# Interface mutations in a nanobody designed against peptidyl-prolyl cis-trans isomerase

The target was a peptidyl-prolyl cis-trans isomerase: MPSGVVVQTLTKGTGPSPKASDSVKVHYRGTLTDGKEFDSSYKRGQPISFPLNRVIPCWTEGVQKMQVGGKAKLTCPAATAYGANGVPGTIPPNATLNFEVELLGIGG

The starting nanobody, numbered sequentially rather than by an antibody scheme, was: QVQLQESGGGLVQAGGSLRLSCKASGITVSEYAMTWYRQAPGKERELVALITTVGSTRTVDSVKGRFTISRDNVQNTVYLEMNNLKPEDTAVYYCNARNLIMNVQYWGQGTQVTVSS

Co-folded model of the target and the binder:
Amino acid sequence: MPSGVVVQTLTKGTGPSPKASDSVKVHYRGTLTDGKEFDSSYKRGQPISFPLNRVIPCWTEGVQKMQVGGKAKLTCPAATAYGANGVPGTIPPNATLNFEVELLGIGG
Amino acid sequence: QVQLQESGGGLVQAGGSLRLSCKASGITVSEYAMTWYRQAPGKERELVALITTVGSTRTVDSVKGRFTISRDNVQNTVYLEMNNLKPEDTAVYYCNARNLIMNVQYWGQGTQVTVSS
Repeated sequence: MPSGVVVQTLTKGTGPSPKASDSVKVHYRGTLTDGKEFDSSYKRGQPISFPLNRVIPCWTEGVQKMQVGGKAKLTCPAATAYGANGVPGTIPPNATLNFEVELLGIGG
Repeated sequence: QVQLQESGGGLVQAGGSLRLSCKASGITVSEYAMTWYRQAPGKERELVALITTVGSTRTVDSVKGRFTISRDNVQNTVYLEMNNLKPEDTAVYYCNARNLIMNVQYWGQGTQVTVSS
């Protein structure tokens, strides 16, 4: 992708792909390049919904490539995530991030 | 609307303890990285402690071993347990909530902590 976002399909879904205007219901896990987990819906035990046009650009672009029922690994260059600023205490400056995303549904 | 309401501040003698609370409405705290900041007069706001969405915690060195952050998902509340307080801990303490995926954040109004020597 021109942004440098990489979408690696882990499980191909059988359902539709979301559009940027959709909300998506997901399970996800986010890790730094060293494997340190910084965010996870799995550890909370509940899936979560996000409006796809109001998330970090990596997700807006990458999740549209998925199909409902599928799972993918998203590699997010810093420019598509938290940039040079990072997130204090959580995401270092200029960090590339990995997300494993399971797309459970569209809507909401 | 999202609202973060801090409470539990006050005047305490050095060596004393306080527990700050940050009660949230309009968000679910477990979906947010929750952070306590503080700002002393004439100083910049500084991070004090955080709890990630995965439950990992971090405190800055100046308060390590004295302050503990925790989260109660049922009450939708984050706490800062402050022990062995020192005059240099005197500041306004702010609760911050940040959703990493949406990259949005919210601030509380702050609660004053004053530690007398």

All structures and effects on binding described here were inferred by computation, and none was observed in an experiment.

## CDR3 and the aromatic pocket

The first mutant, S30E/L100F/I101L, was strongly disfavored by the calculation relative to its parent, the starting design. In the parent, Ile101 of CDR3 sat in a pocket formed by target Tyr28, Phe50, Val55, Trp59 and Phe99, with a main-chain hydrogen bond to Ile56. Leucine kept that bond but lost Val55. Binder Leu100 had rested against target Phe38, Asp39 and Val87; phenylalanine added packing with Tyr82, Thr90 and Ile91, while Glu30 in CDR1 settled against target Arg44. A poorer fit in the pocket may have outweighed these additions, although the mutations were not separated.

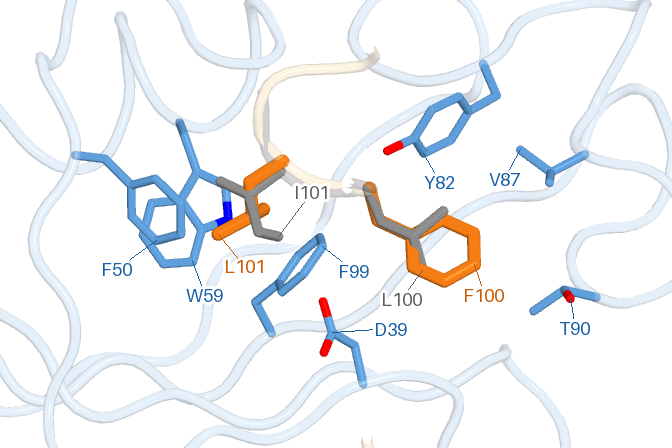
I101L and L100F, with old side chains in gray, new ones in orange, and target residues including Phe50, Trp59 and Tyr82 in blue. In every panel, a dashed line is a polar contact in that particular model; the description keeps to bonds found in a majority of the models.

The calculation also strongly disfavored I101E. Glutamate formed a hydrogen bond with target Tyr28, but lost Val55 and brought its negative charge close to Asp39. Elsewhere, binder Glu31 parted from target Ile48, and binder Leu100 from Asp39. One hydrogen bond probably could not repay the cost of burying a carboxylate among aromatic rings and beside another acid.

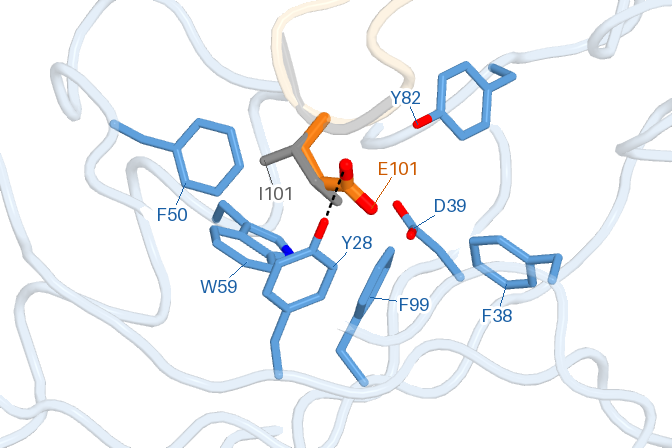
I101E among target Tyr28, Asp39, Phe50, Trp59 and Phe99.

S30D/I101P/N103K was disfavored. Pro101 preserved the main-chain bond to target Ile56 but reached neither Val55 nor Phe99, suggesting that its compact ring underfilled the pocket. Lys103 lay against target Ile56, whereas the original asparagine had met Tyr82. Asp30 turned a glancing contact with target Arg44 into packing and a hydrogen bond from its own backbone.

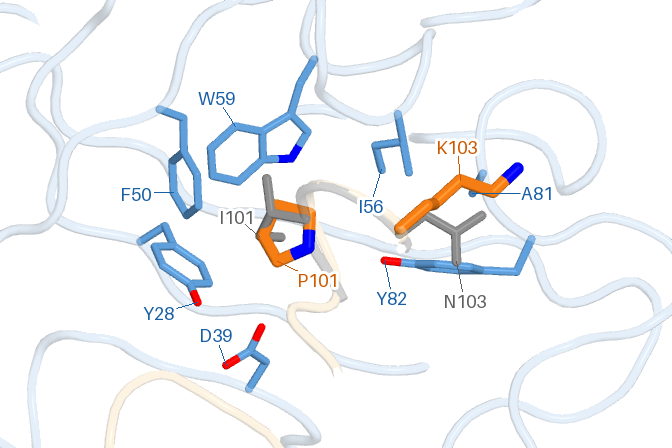
I101P and N103K with target Tyr28, Phe50, Ile56, Trp59 and Tyr82.

## CDR2 and the rim around target Asp39

T53R/V54A/I101L was disfavored by a wide margin. In CDR2, Thr53 had hydrogen-bonded to target Asp39; arginine instead made a salt bridge with it and a hydrogen bond with Tyr28. Shortening binder Val54 to alanine removed contact with target Asp39 and Ser40, leaving only Lys43. Leu101 again lost target Val55, this time gaining packing with Ile56, and binder Glu31 left target Ile48. Charge complementarity was thus not enough to rescue this combination.

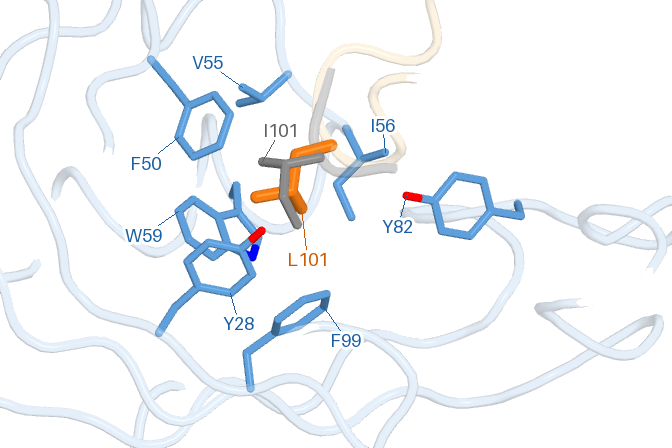
I101L beside target Tyr28, Phe50, Val55, Ile56 and Trp59.

The single mutation V54Q was disfavored by the calculation. Glutamine stayed against target Asp39 and hydrogen-bonded to its backbone, but gave up the valine's contacts with Ser40 and Lys43. Although this stretch of the target is polar, it appeared better served by a nonpolar side chain lying across it.

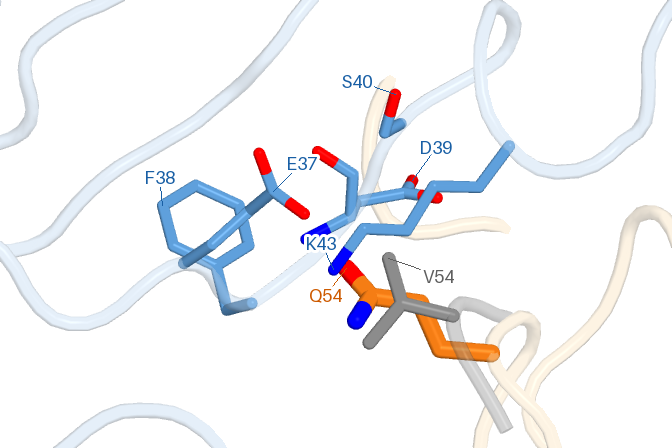
V54Q next to target Asp39, Ser40 and Lys43.

## CDR3 at the edges of the pocket

Still built on the starting design, E31Y/R58Y/L100N was strongly disfavored. Both tyrosines added contacts: Tyr31 kept target Ile48, reached Arg44 and hydrogen-bonded to Gln46, while Tyr58 in CDR2 closed onto target Gly89. Asn100 retained the bond from its backbone to target Tyr82, but exchanged leucine's packing against Phe38, Asp39 and Val87 for a hydrogen bond to Asp39. Lost hydrophobic contact at position 100 was a plausible cause, though the tyrosines could not be excluded.

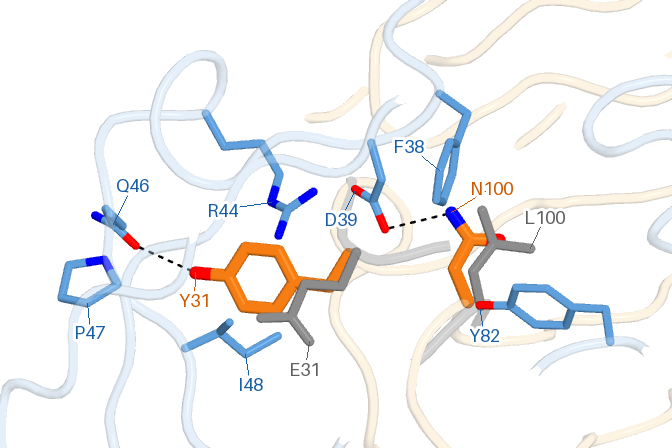
L100N and E31Y with target Phe38, Asp39, Arg44, Gln46 and Ile48.

R98H was favored by the calculation and became the parent. Both arginine and histidine at this CDR3 position rested on target Val87, so the contacts did not explain the gain. A compact, largely neutral ring may be easier to accommodate beside a nonpolar loop than a long cation.

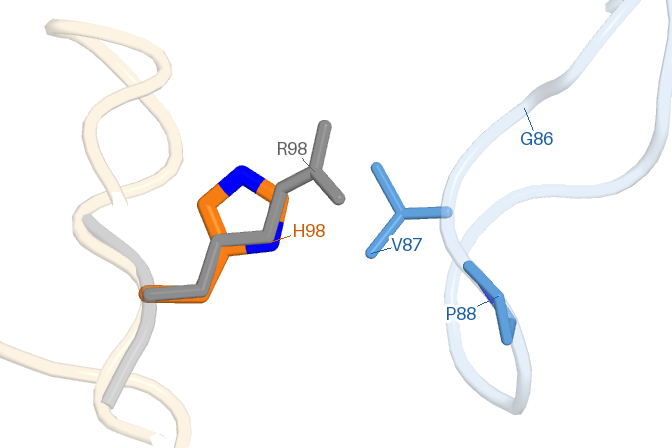
R98H beside target Gly86, Val87 and Pro88.

On that background the calculation favored S30D/L100M, and both mutations were carried forward. Methionine kept all of leucine's contacts and extended its packing to target Tyr82 and Ile91, as might be expected of a flexible, unbranched chain adapting to a hydrophobic surface. Asp30 lay against target Arg44 and bonded to it through the binder backbone, where serine had only grazed it. This mutant alone could not apportion the gain.

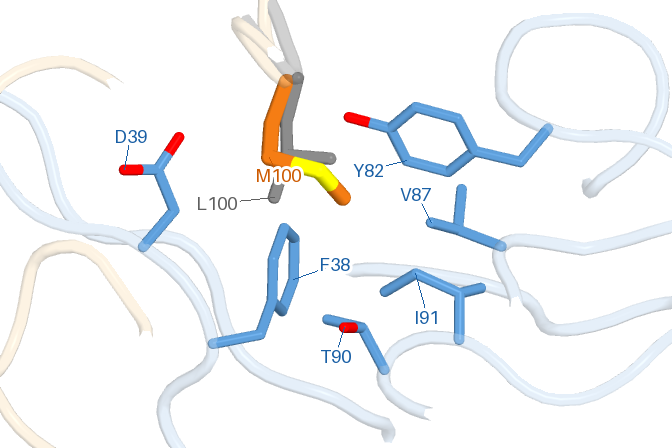
L100M among target Phe38, Asp39, Tyr82, Val87 and Ile91.

M102L/Q105E was neither favored nor disfavored, and the parent was retained. Binder Met102 had spanned target Phe50 and Pro51, whereas leucine reached only Phe50. Position 105 had no stable contact with the target as either glutamine or glutamate. The contact with Pro51 therefore seemed dispensable.

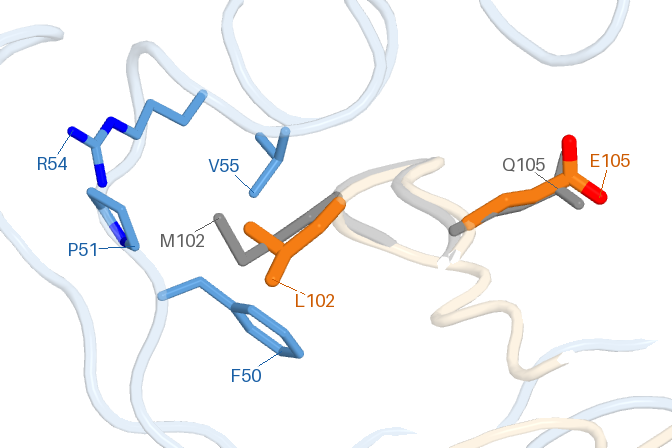
M102L and Q105E with target Phe50, Pro51, Arg54 and Val55.

H98Q was disfavored. Glutamine only brushed target Tyr82 and Val87, in place of histidine's firmer seat on Val87. New contacts elsewhere, from binder Glu31 to target Arg44 and from binder Met100 to target Thr90, did not compensate. Taken with the arginine result, this suggested that position 98 benefited from a compact ring against Val87, and that a lack of charge was not sufficient.

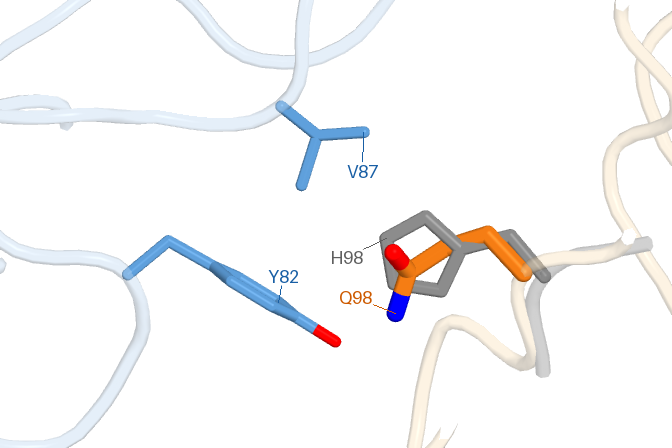
H98Q near target Tyr82 and Val87.

## CDR1 and CDR2 along target Glu37 to Ile48

The calculation favored A33L/T52N/V54L, which became the new parent. Binder Val54 had by now been lying on target Glu37, Asp39 and Ser40, and leucine added Phe38. The other changes were peripheral: Leu33 lightly touched target Val87 and Thr90, where alanine had made no lasting contact, and Asn52 skimmed target Glu37 as well as the Phe38 that threonine had brushed. Binder Glu31 gained target Arg44, and binder Met100 traded target Asp39 for Thr90. The benefit could have arisen from several small adjustments in fit.

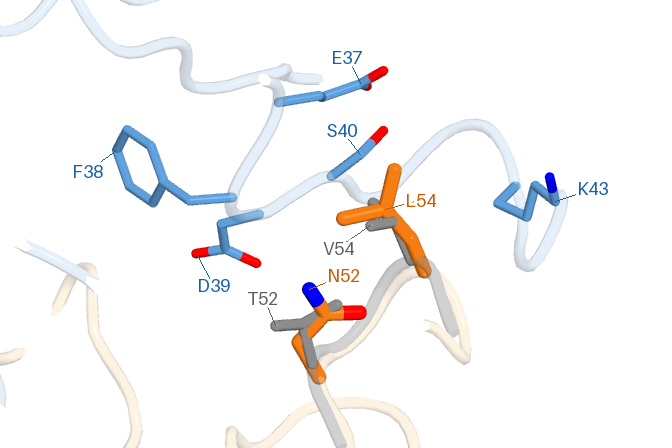
V54L and T52N alongside target Glu37, Phe38, Asp39 and Ser40.

The reversion D30S left the calculated preference essentially unchanged, and Asp30 stayed. Serine replaced aspartate's packing against target Arg44 with a hydrogen bond from its backbone to the same residue. A negative charge was apparently unnecessary here, which pointed to Met100 as the likelier source of the earlier S30D/L100M gain.

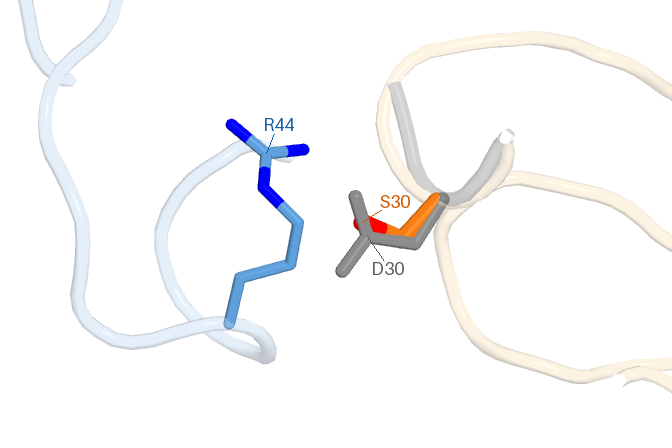
D30S beside target Arg44.

T53L/L54Y/I101F was heavily disfavored. Leu53 moved against target Arg44 and could not reproduce threonine's hydrogen bonds to Asp39 and the backbone of Ser40. Tyr54 kept target Asp39 and reached Lys43, but lost Glu37, Phe38 and Ser40. Phe101 gained target Ile48 while losing Phe50, Val55 and Phe99, as though too bulky to seat in the pocket. Binder Met102 picked up target Arg54, but CDR1 lost its hold on target Arg44 and Ile48, suggesting that the substitutions together had shifted the nanobody.

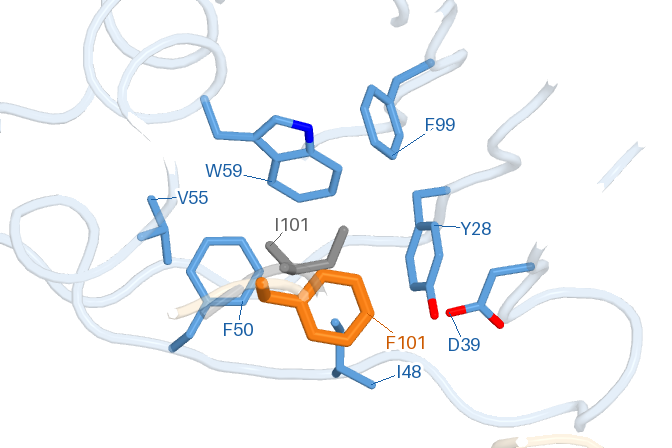
I101F among target Tyr28, Ile48, Phe50, Val55, Trp59 and Phe99.

The calculation was indifferent to the reversion L54V, so the parent kept leucine. Valine held target Glu37 and Ser40, lost Phe38 and Asp39, and bonded to Lys43 through its own backbone. Leucine's wider reach was therefore unlikely to account by itself for the advantage of A33L/T52N/V54L.

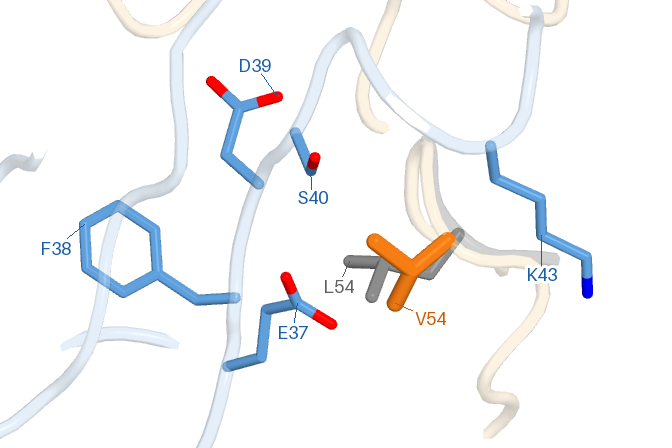
L54V with target Glu37, Phe38, Asp39, Ser40 and Lys43.

T53I was disfavored by the calculation. Isoleucine shares threonine's β-branching but lacks its hydroxyl, and it merely rested on target Asp39, without the hydrogen bonds to that residue and the Ser40 backbone. Binder Glu31 also lost target Ile48. As a single mutation, this gave direct support to the inference that position 53 needed a small hydrogen-bonding side chain.

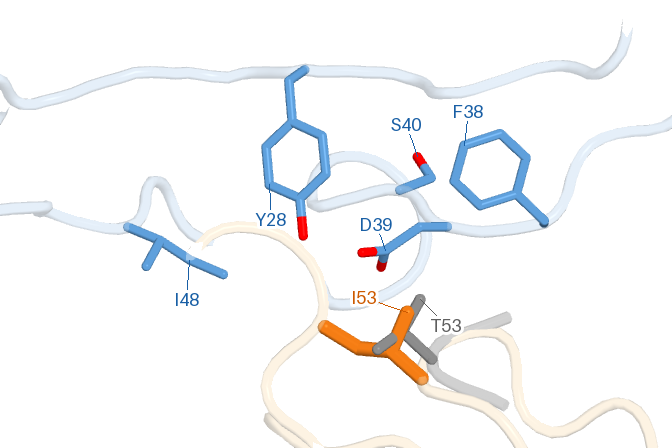
T53I near target Tyr28, Asp39, Ser40 and Ile48.

E31W came out about level with the parent and was not adopted. Tryptophan maintained glutamate's contacts with target Arg44 and Ile48 and added Gln46. This edge of the site seemed to accept either an acid or a large aromatic ring, with no predicted reward for the extra contact.

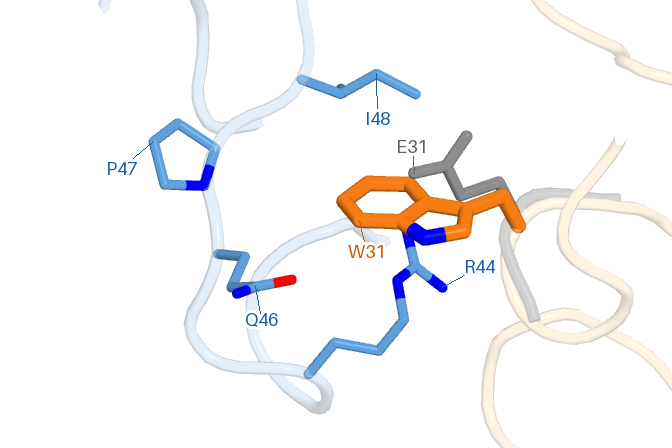
E31W beside target Arg44, Gln46, Pro47 and Ile48.

For L54I the calculation showed no clear preference, and leucine again remained. Isoleucine covered the same target stretch, from Glu37 to Ser40. Together with the valine result, this implied that the exact branching of an aliphatic residue mattered little at position 54.

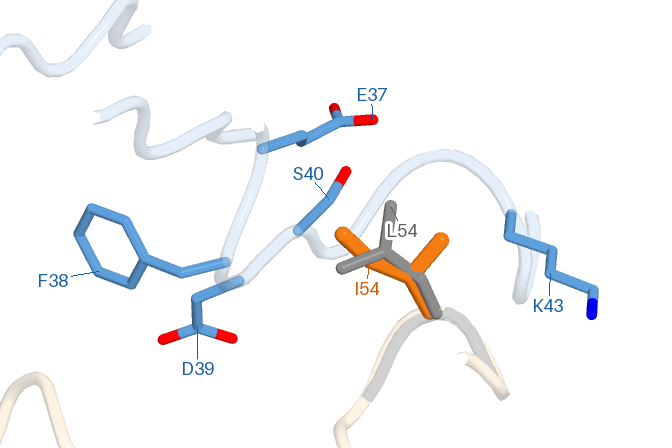
L54I alongside target Glu37, Phe38, Asp39 and Ser40.

L33S/N52D/T53P was strongly disfavored. Pro53 touched target Asp39 but made neither of threonine's hydrogen bonds. Asp52 lost asparagine's faint contacts with target Glu37 and Phe38, perhaps through repulsion by this acidic stretch, and Ser33 kept only a marginal contact with target Thr90. The loss at position 53 echoed T53I, although the larger penalty could have involved any of the three mutations.

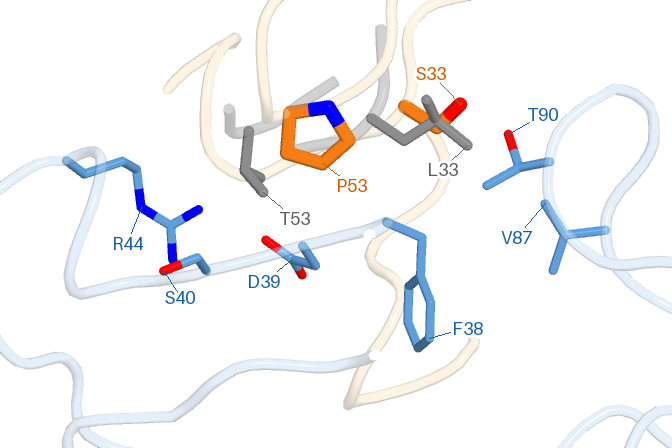
T53P and L33S with target Asp39, Ser40, Val87 and Thr90.

D30Q/L54I was neutral in the calculation and did not replace the parent. Gln30 lay against target Arg44 as aspartate had, and Ile54 reproduced leucine's contacts. The result agreed with the tolerance already seen at each position separately.

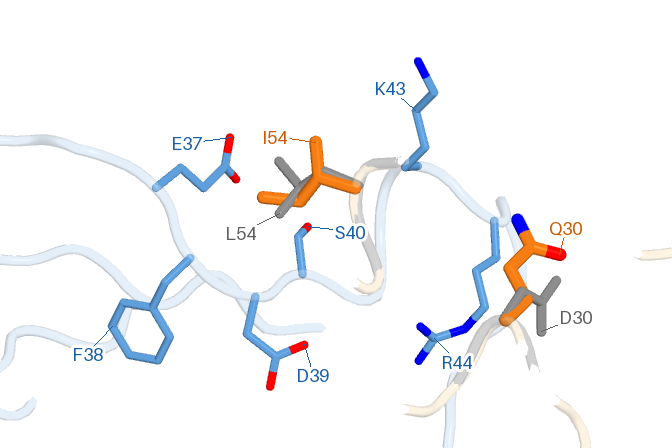
L54I and D30Q with target Glu37, Phe38, Asp39, Ser40 and Arg44.

## The interface as a whole

The best design carried S30D/A33L/T52N/V54L/R98H/L100M. It was strongly favored over the starting nanobody, and its interface was predicted with confidence.

Its sequence was: QVQLQESGGGLVQAGGSLRLSCKASGITVDEYLMTWYRQAPGKERELVALINTLGSTRTVDSVKGRFTISRDNVQNTVYLEMNNLKPEDTAVYYCNAHNMIMNVQYWGQGTQVTVSS

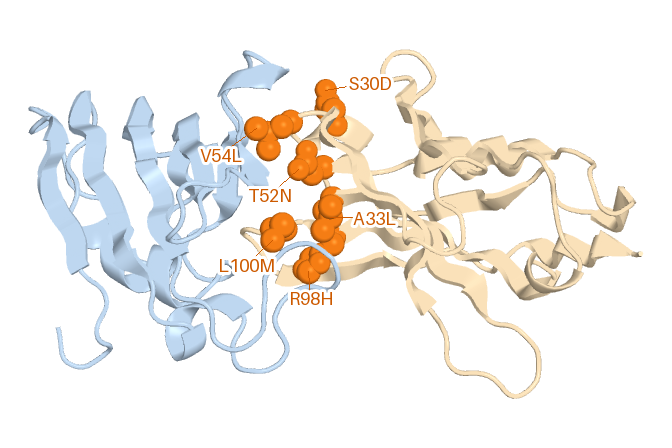
The final complex, with the target in pale blue, the binder in pale orange and side chains that differ from the start as orange spheres.

The predictions favored a binder anchored by hydrophobic CDR3 residues. Ile101 filled the target's aromatic pocket while bonding to the Ile56 backbone, and every mutant that replaced it was disfavored, although only glutamate was tested alone. Methionine was the best-supported choice at position 100, spanning target Phe38, Tyr82, Val87, Thr90 and Ile91, and histidine was preferred at position 98 against target Val87. Around this core, binder Met102 and Asn103 met target Phe50 and Tyr82 respectively, while binder Leu47, Leu50 and Arg58 held the target loop at Pro88 and Gly89.

In CDR2, the predictions favored threonine at position 53, hydrogen-bonded to target Asp39 and Ser40, followed by valine, leucine or isoleucine at position 54. Leu33 and Asn52 belonged to a favored combination, though their separate contributions remained unresolved, and binder positions 30, 31, 102 and 105 tolerated some variation. The calculations argued against a buried acid at position 101, glutamine at 54 or 98, and loss of the hydroxyl at 53. Less directly, they also weighed against a reshaped side chain at 101 and a short polar one at 100. Additional contacts at the rim did not improve predicted binding when the fit in the pocket or the hydrogen bonds of Thr53 were lost.